# Fitting a nanobody to a helical surface of a DUF721 protein

A surface that mixes hydrocarbon with charge poses a problem for a binder, because covering the nonpolar groups can deprive nearby charged groups of water. The site on this target, a DUF721 domain-containing protein from a Bacteroidota bacterium, was such a surface: largely helical, with methionine, leucine, isoleucine and alanine lying among glutamate and lysine.

Target sequence: MKKGNQKTLGDAIEEYLKAFRLDGKLAETRAISSWEKLMGPAISKHTKSIYIKNKTLYISFDSAVLRKELSFAKDKIKSMLNKEAGIEVITEVFLS

Starting nanobody: EVQLVESGGGLVQAGGSLRLSCVASGIDRLSDFMAWYRQPPGNERDWVATILTALTLYADSVKGRFTVSRDNAKNTLYLQMNSLEPEDTATYYCWDLLSKIWGQGTLVTVSS

The two are predicted to dock like this:
């Protein structure tokens, strides 16, 4: 039985799962934090909330006209944000 | 490759008008989502206006004085600037919002 300076198999698995979870959350954060840079201050100012849950990007706007305009660009929004994340963090976009 | 080229800048007296043009090349048509930005001397680039398919948004400082329009047959975006003030002095850039492409800029100087 190894002690002291070595990790059990269970410890190694848990550390891997934590790192994987943190890497995904960091990628999501990179995507969301790039929103204003990517879309500009006009769209960012009209954005009430933006978050990712279960690989779905949720964005709410305070303008129904803006929401409708951006509905034509969902695929481009997804592509740009995934590129900023470095991995695929978004598979669907929901605008409200 | 898509390129954006601005033109129409120059020296103008306060109260005057200028029309800037932004010509897109390397694409069949101008992007639906375009913007104008400006960079005053020694300052950061500021947002001026954004044009979408049916909606145009303006910075408060230019609202009522500046008008964005497009001519899709010429792949050209326009910025009509009226009632110019010395504070409007800047290098003006057009920007393709979705492809993230900038033009090279055109200098506008407004003298008092």
């Amino acid at each position: 039985m190894k002690k002291g300076n070595q990790k059990t198999l269970g410890d190694a698995i848990e550390e891997y799962l934590k790192a994987f979870r943190l890497d995904g959350k960091l990628a999501e954060t990179r995507a969301i934090s790039s929103w204003e840079k990517l879309m500009g201050p006009a769209i960012s100012k009209h954005t009430k909330s933006i978050y990712i849950k279960n690989k779905t990007l949720y964005i709410s706007f305070d303008s129904a006209v803006l929401r409708k305009e951006l509905s034509f660009a969902k695929d481009k929004i997804k592509s740009m944000l995934n590129k900023e994340a470095g991995i695929e963090v978004i598979t669907e976009v929901f605008l409200s | 490759e898509v390129q954006l080229v601005e033109s129409g800048g120059g020296l103008v007296q306060a109260g005057g008008s200028l029309r800037l043009s932004c010509v897109a090349s390397g694409i069949d048509r101008l992007s639906d989502f375009m913007a104008w930005y400006r960079q005053p001397p020694g300052n950061e680039r500021d947002w001026v206006a954004t044009i979408l398919t049916a909606l145009t948004l303006y910075a408060d400082s230019v609202k009522g004085r500046f008008t964005v329009s497009r001519d899709n047959a010429k792949n050209t975006l326009y910025l009509q600037m009226n009632s110019l003030e010395p504070e409007d002095t800047a290098t003006y850039y057009c920007w393709d919002l979705l492809s993230k492409i900038w033009g090279q800029g055109t200098l506008v100087t407004v003298s008092s």

Every structure and binding outcome here was computed, and none was measured. Residues are numbered sequentially along each chain, without an antibody numbering scheme. Each candidate was made from the best design so far, and edits always refer to the binder.

## Phe33 to Val, Leu52 to Tyr and Leu55 to Thr

In CDR1, Phe33 lay against target Leu70 and Ala73. In CDR2, Leu52 touched target Glu69, while Leu55 covered target Val65 and Leu66 and hydrogen-bonded to Glu69 through its backbone. The modeled complex suggested that the three edits loosened binding. No reliable arrangement emerged, so the cause remained open.

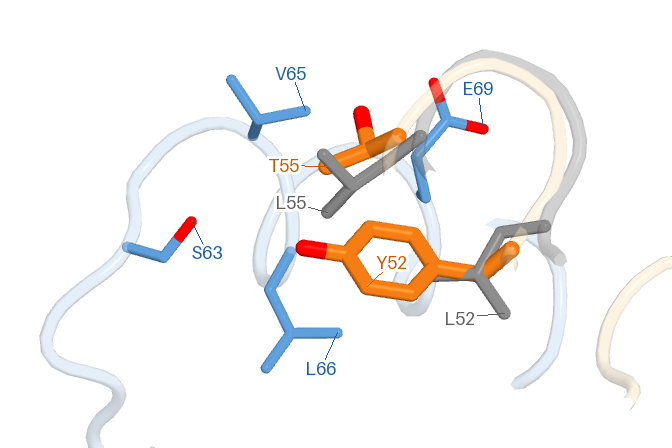
Leu52 to Tyr and Leu55 to Thr near target Val65, Leu66 and Glu69, with old side chains gray, new ones orange and target residues blue. The close-ups each come from a single predicted structure, whose polar contacts are dashed; only those that persist from model to model count as bonds in the text.

## Thr50 to Ser and Leu52 to His

Thr50, also in CDR2, had no consistent partner, and Leu52 rested on target Glu69. In simulations, this candidate was predicted to bind less favorably than the starting design. Its placement was too uncertain to explain why.

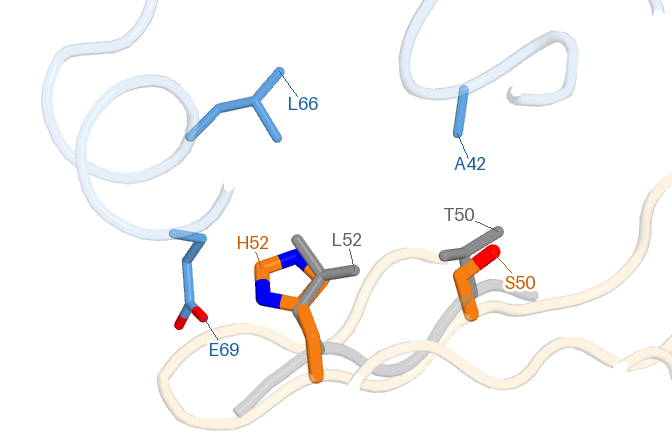
Leu52 to His and Thr50 to Ser, overlaid on the earlier design's pose, near target Ala42, Leu66 and Glu69.

## Leu57 to Tyr

Leu57 in CDR2 touched only target Ala42. With tyrosine, affinity was predicted to rise, and the edit was kept. The ring retained Ala42 and reached target His46, while binder Leu52 gained contact with target Ile43. A longer, flatter side chain probably covered this helix more fully.

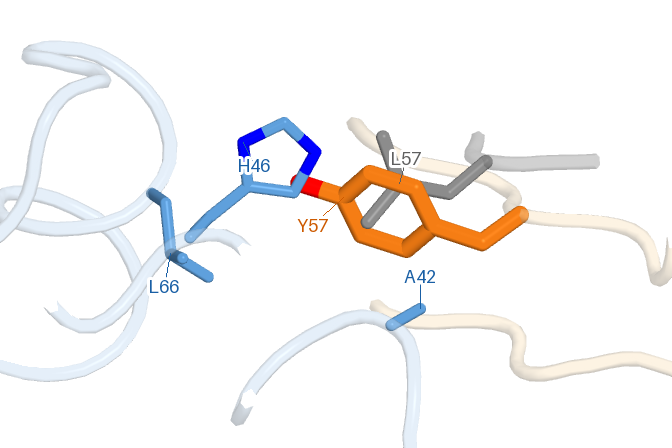
Leu57 to Tyr beside target Ala42, His46 and Leu66.

## Leu55 to Phe

Leu55 covered target Val65 and Leu66, with its backbone bonded to Glu69. The prediction for phenylalanine was reduced binding. The ring touched Val65 and Glu69 but gave up Leu66 and the hydrogen bond. Binder Tyr57 picked up Leu66, and Leu52 left target Ile43, suggesting that the rigid ring had shifted the loop.

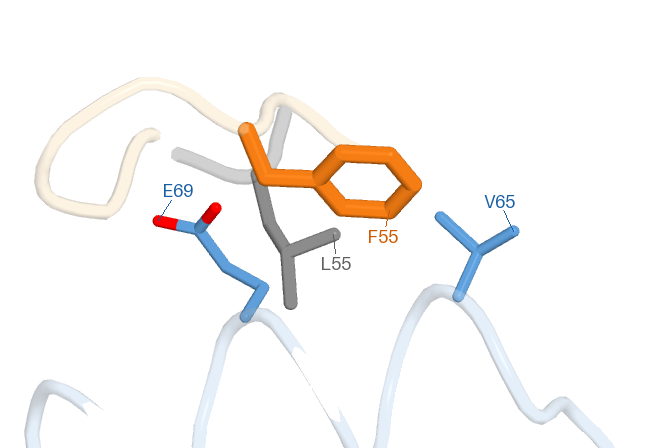
Leu55 to Phe near target Val65 and Glu69, with the old binder overlaid on the new pose.

## Phe33 to Arg

Phe33 occupied a nonpolar spot on target Leu70 and Ala73. The modeled complex indicated that arginine weakened binding. It formed a salt bridge with target Glu69 and a hydrogen bond to that residue's backbone, but both old contacts disappeared, as did the bond from binder Leu55 to Glu69. The charge pair apparently did not repay those losses.

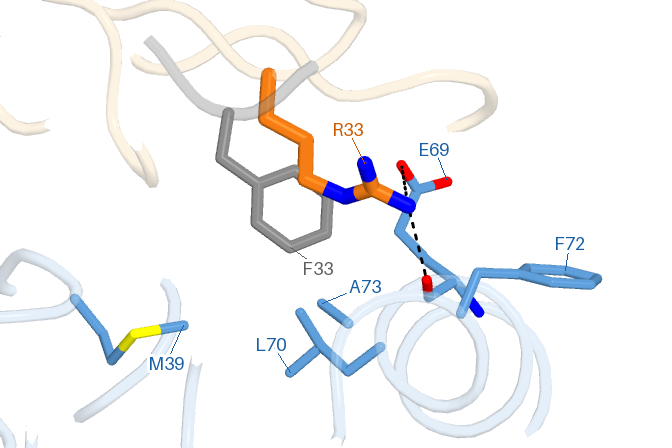
Phe33 to Arg among target Met39, Glu69, Leu70 and Ala73.

## Leu97 to Phe

Leu97 in CDR3 lay against target Met39. With phenylalanine, the simulated complex was far less favorable than the best design so far. No dependable pose was found, leaving crowding by the ring only a possibility.

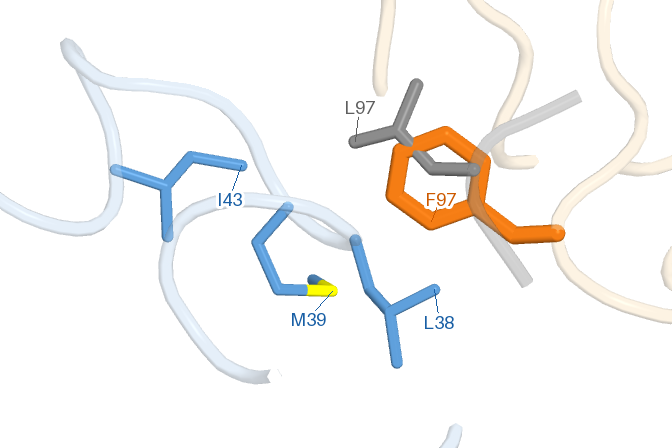
Leu97 to Phe near target Leu38, Met39 and Ile43.

## Leu98 to Phe

The neighboring Leu98 touched target Lys76 and Met80. Predicted affinity rose with phenylalanine, which joined Tyr57 in the best design so far. The ring kept both partners and added target Met39, Ala73 and Ile77, although binder Leu52 lost Ile43. It probably filled a hydrophobic hollow between helices that leucine had only partly occupied.

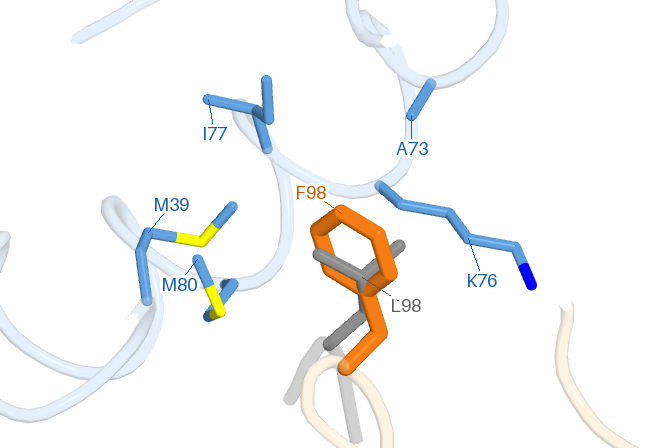
Leu98 to Phe among target Met39, Ala73, Lys76, Ile77 and Met80.

## Phe33 to Gln, Leu55 to Thr and Phe98 to Leu

These residues covered three nonpolar areas of the target: Leu70 and Ala73, Val65 and Leu66, and the hollow around Ile77. Together the edits were predicted to reduce binding sharply. Gln33 hydrogen-bonded to target Glu69, Thr55 merely grazed Val65, and Leu98 held only Met39 and Lys76. Losing hydrophobic coverage in several places was the likely cause.

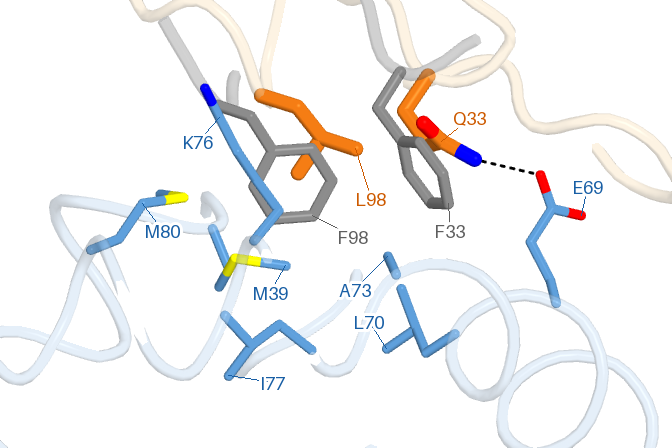
Phe98 to Leu and Phe33 to Gln near target Met39, Glu69, Leu70, Ala73 and Ile77.

## Phe33 to Glu and Tyr57 to Arg

Phe33 sat on target Leu70 and Ala73, and Tyr57 on Ala42 and His46. Modeling suggested that the pair greatly loosened binding. No trustworthy pose resulted. Placing charges on largely nonpolar surfaces may have been costly, but the two effects could not be separated.

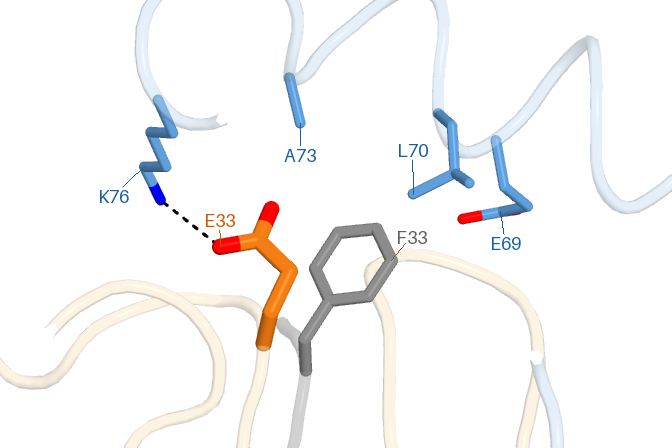
Phe33 to Glu near target Glu69, Leu70, Ala73 and Lys76.

## Leu52 to Tyr

Leu52, resting on target Glu69, was now changed alone. The candidate was predicted to bind far less favorably and had no well-defined placement. Both earlier candidates with a ring here had also lost ground, so space at this position was probably limited.

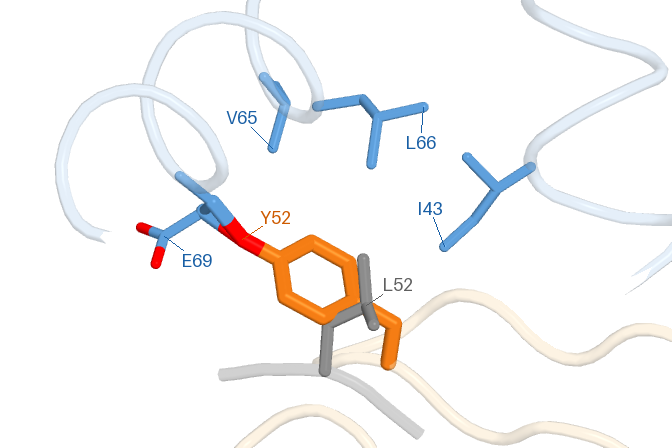
Leu52 to Tyr among target Ile43, Val65, Leu66 and Glu69.

## Leu55 to Met and Leu97 to Ile

Leu55 touched target Val65, Leu66 and Glu69, and Leu97 touched Met39. Expected affinity stayed about level, and neither edit was kept. Met55 lost Leu66 but preserved Val65 and the backbone bond to Glu69, while Ile97 still met Met39. Aliphatic side chains of similar size seemed to serve much the same purpose.

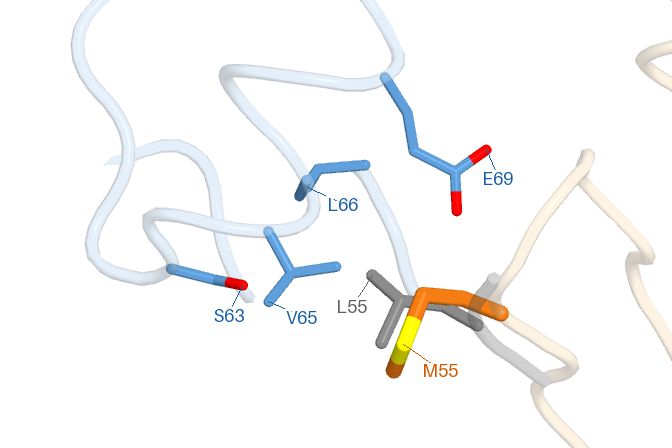
Leu55 to Met near target Val65, Leu66 and Glu69.

## Phe33 to Ile and Lys100 to Gln

Phe33 touched target Leu70 and Ala73, while Lys100 in CDR3 lay on target Leu38 and formed a salt bridge with Glu84. The prediction was enhanced binding, and both edits were carried forward.

Ile33 touched target Ile43 instead. Gln100 gave up the salt bridge, hydrogen-bonded to the backbone of Leu38, and lay against Leu38 and Met80. Elsewhere, binder Leu97 gained Met80, Phe98 lost Met39 and Ile77, and Leu55 lost its bond to Glu69. A neutral amide may have been easier to bury than lysine, but neither edit could be credited alone.

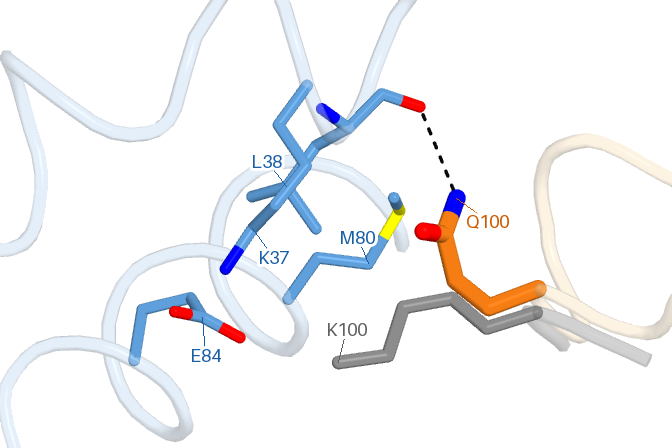
Lys100 to Gln near target Lys37, Leu38, Met80 and Glu84.

## Tyr57 to His

Tyr57 spanned target Ala42 and His46. The modeled complex pointed to much weaker binding with histidine. Yet the new ring kept both contacts and added a hydrogen bond to His46; binder Thr50 gained Ala42, while Leu55 lost target Leu66. These changes hardly explained so large a decline, though a smaller, more polar ring may have shielded the surface poorly.

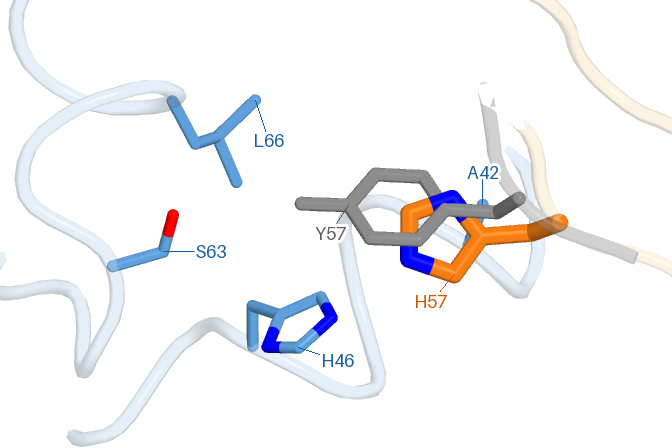
Tyr57 to His beside target Ala42, His46 and Leu66.

## Leu30 to Gly, Thr53 to Pro and Leu97 to Pro

Leu30 in CDR1 had no regular partner. Thr53 in CDR2 hydrogen-bonded to target Glu69 through both backbone and side chain, and Leu97 touched target Met39 and Met80. In simulations, the candidate was predicted to bind more favorably, and it became the best design so far.

Gly30 remained free of steady contact, Pro53 rested on Glu69 without those bonds, and Pro97 kept Met39. Binder Ala54 settled against Glu69, Phe98 regained Met39, and Trp95 took over from Gln100 in bonding to the target's Leu38 backbone. Ile33 left target Ile43, and Leu52 left Glu69. Proline restricts backbone motion and may have held the loops in a suitable shape, although the gain belonged to the edits as a set.

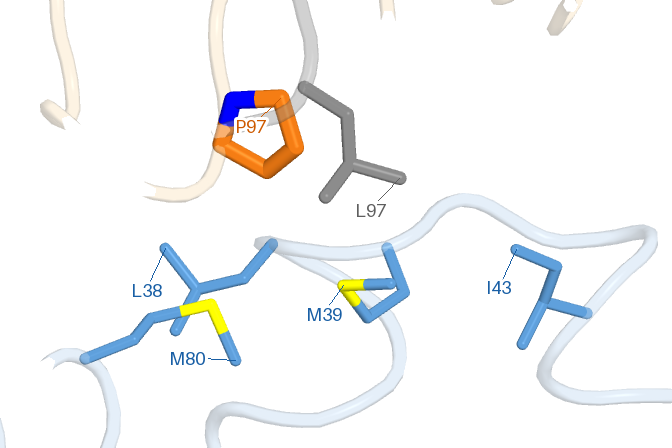
Leu97 to Pro among target Leu38, Met39, Ile43 and Met80.

## Pro97 to Ala

Pro97 lay on target Met39. With alanine, computed affinity remained about the same, so proline stayed. Ala97 only brushed target Leu38 and Met80. Binder Trp95 and Gln100 lost their hydrogen bonds to the target backbone, but in CDR1, Asp28 gained a salt bridge with target Lys76 and Ser31 met Ala73. The gains and losses may have balanced.

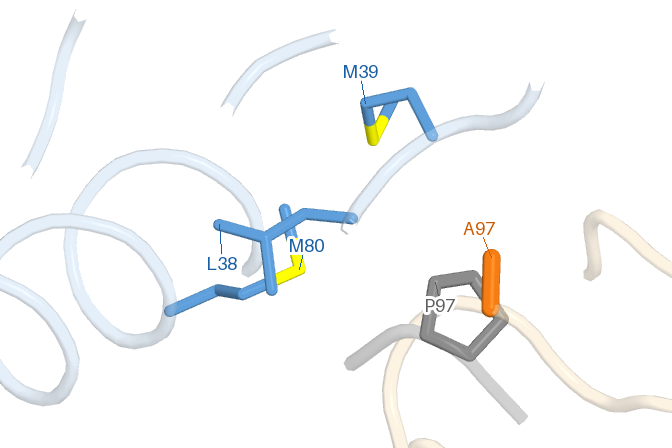
Pro97 to Ala near target Leu38, Met39 and Met80.

## Pro53 to Thr, Pro97 to Leu and Gln100 to Lys

Pro53 touched target Glu69 and Pro97 touched Met39, while Gln100 lay against Leu38 and Lys83 and bonded to the backbone of Met80. Restoring the three original residues was predicted to reduce binding. Binder Thr53 and Leu55 regained backbone bonds to Glu69, and Leu97 kept Met39. Lys100 bonded to the backbone of Leu38, which binder Trp95 no longer touched. The recovered bonds apparently did not offset losing the prolines and glutamine together.

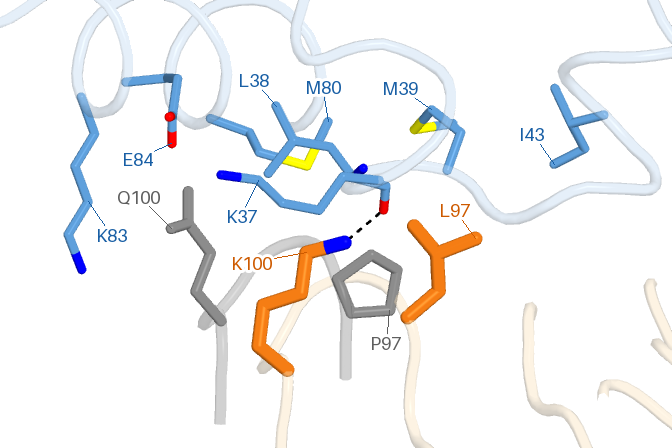
Gln100 to Lys and Pro97 to Leu near target Leu38, Met39, Met80, Lys83 and Glu84.

## Ser31 to Thr

Ser31 just brushed target Lys76. The modeled complex suggested that threonine left binding essentially unchanged, and it was not adopted. It had no lasting partner, so its extra methyl group probably had little to cover.

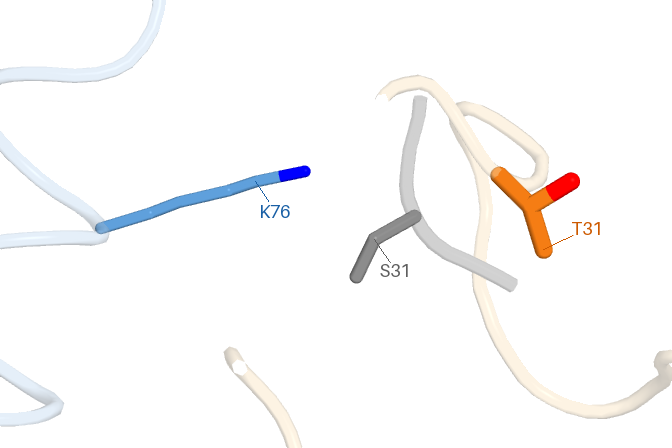
Ser31 to Thr near target Lys76.

## Tyr57 to Arg and Phe98 to Tyr

Tyr57 covered target Ala42 and His46, and Phe98 occupied the hollow lined by Met39, Ala73, Lys76, Ile77 and Met80. This candidate was predicted to bind far less favorably, with no reliable pose. Burying a hydroxyl in the hollow could have been costly, but Arg57 had already appeared in another steep decline and might have been sufficient.

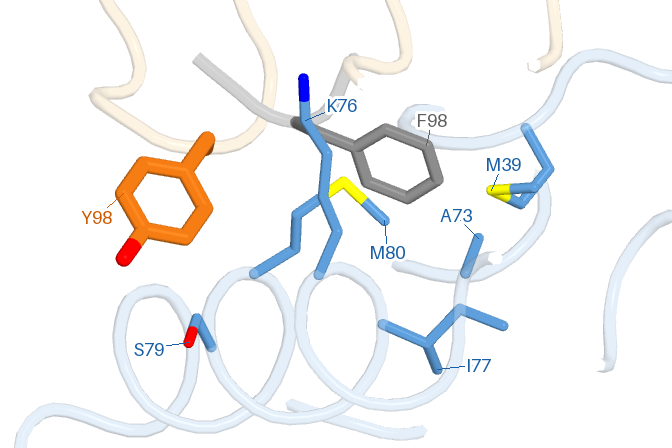
Phe98 to Tyr among target Met39, Ala73, Lys76, Ile77 and Met80.

## Pro97 to Phe

Pro97 touched only target Met39. With phenylalanine, predicted affinity sank far below that of the best design so far. The ring reached target Met39, Lys76 and Met80. Binder Phe98 and Gln100 gained hydrogen bonds, but Phe98 lost Met39, Trp95 lost its bond to target Leu38, and Ala54 no longer nestled against Glu69. The ring probably competed with Phe98 for space, consistent with the earlier result for phenylalanine here.

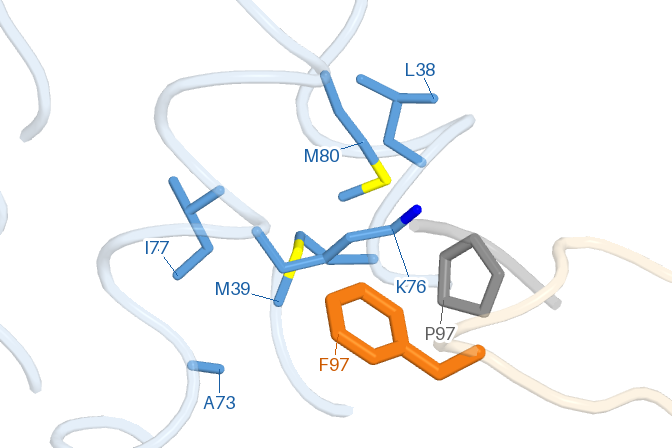
Pro97 to Phe among target Leu38, Met39, Lys76 and Met80.

## What this target wants from a binder

The overall best design carried Gly30, Ile33, Pro53, Tyr57, Pro97, Phe98 and Gln100. It was predicted to bind far better than the starting nanobody, with a confidently modeled interface.

Final nanobody: EVQLVESGGGLVQAGGSLRLSCVASGIDRGSDIMAWYRQPPGNERDWVATILPALTYYADSVKGRFTVSRDNAKNTLYLQMNSLEPEDTATYYCWDPFSQIWGQGTLVTVSS

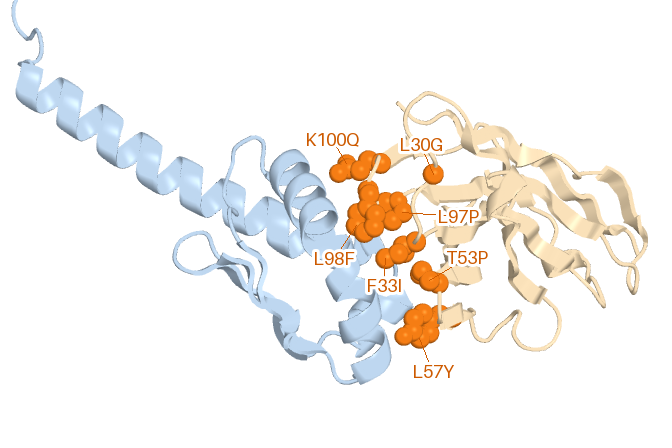
The final complex, with the target pale blue, the binder pale orange and side chains that differ from the start shown as orange spheres.

The predictions favored two aromatic anchors, each supported by a single edit: binder Tyr57 across target Ala42 and His46, and Phe98 among target Met39, Ala73, Lys76, Ile77 and Met80. Around them, they favored aliphatic side chains: Leu52 on target Ile43, leucine or perhaps methionine at 55 on Val65, and Ile33 and a small or medium residue at 97 near Met39.

Hydrogen bonds ran from the binder's Ala54 backbone to target Glu69, and from Trp95 and Gln100 to the backbones of target Leu38 and Met80. Framework Trp47, never varied, covered target Pro41 and Ala42. Gly30, Ile33, Gln100 and the prolines were favored only in combinations, so their individual value remained uncertain.

The predictions argued against aromatic rings at binder positions 52, 55 and 97, against charge at 33, and against histidine and probably arginine at 57. An added hydrogen bond or salt bridge did not by itself signal a better design; the models generally preferred nonpolar side chains sized to the space available.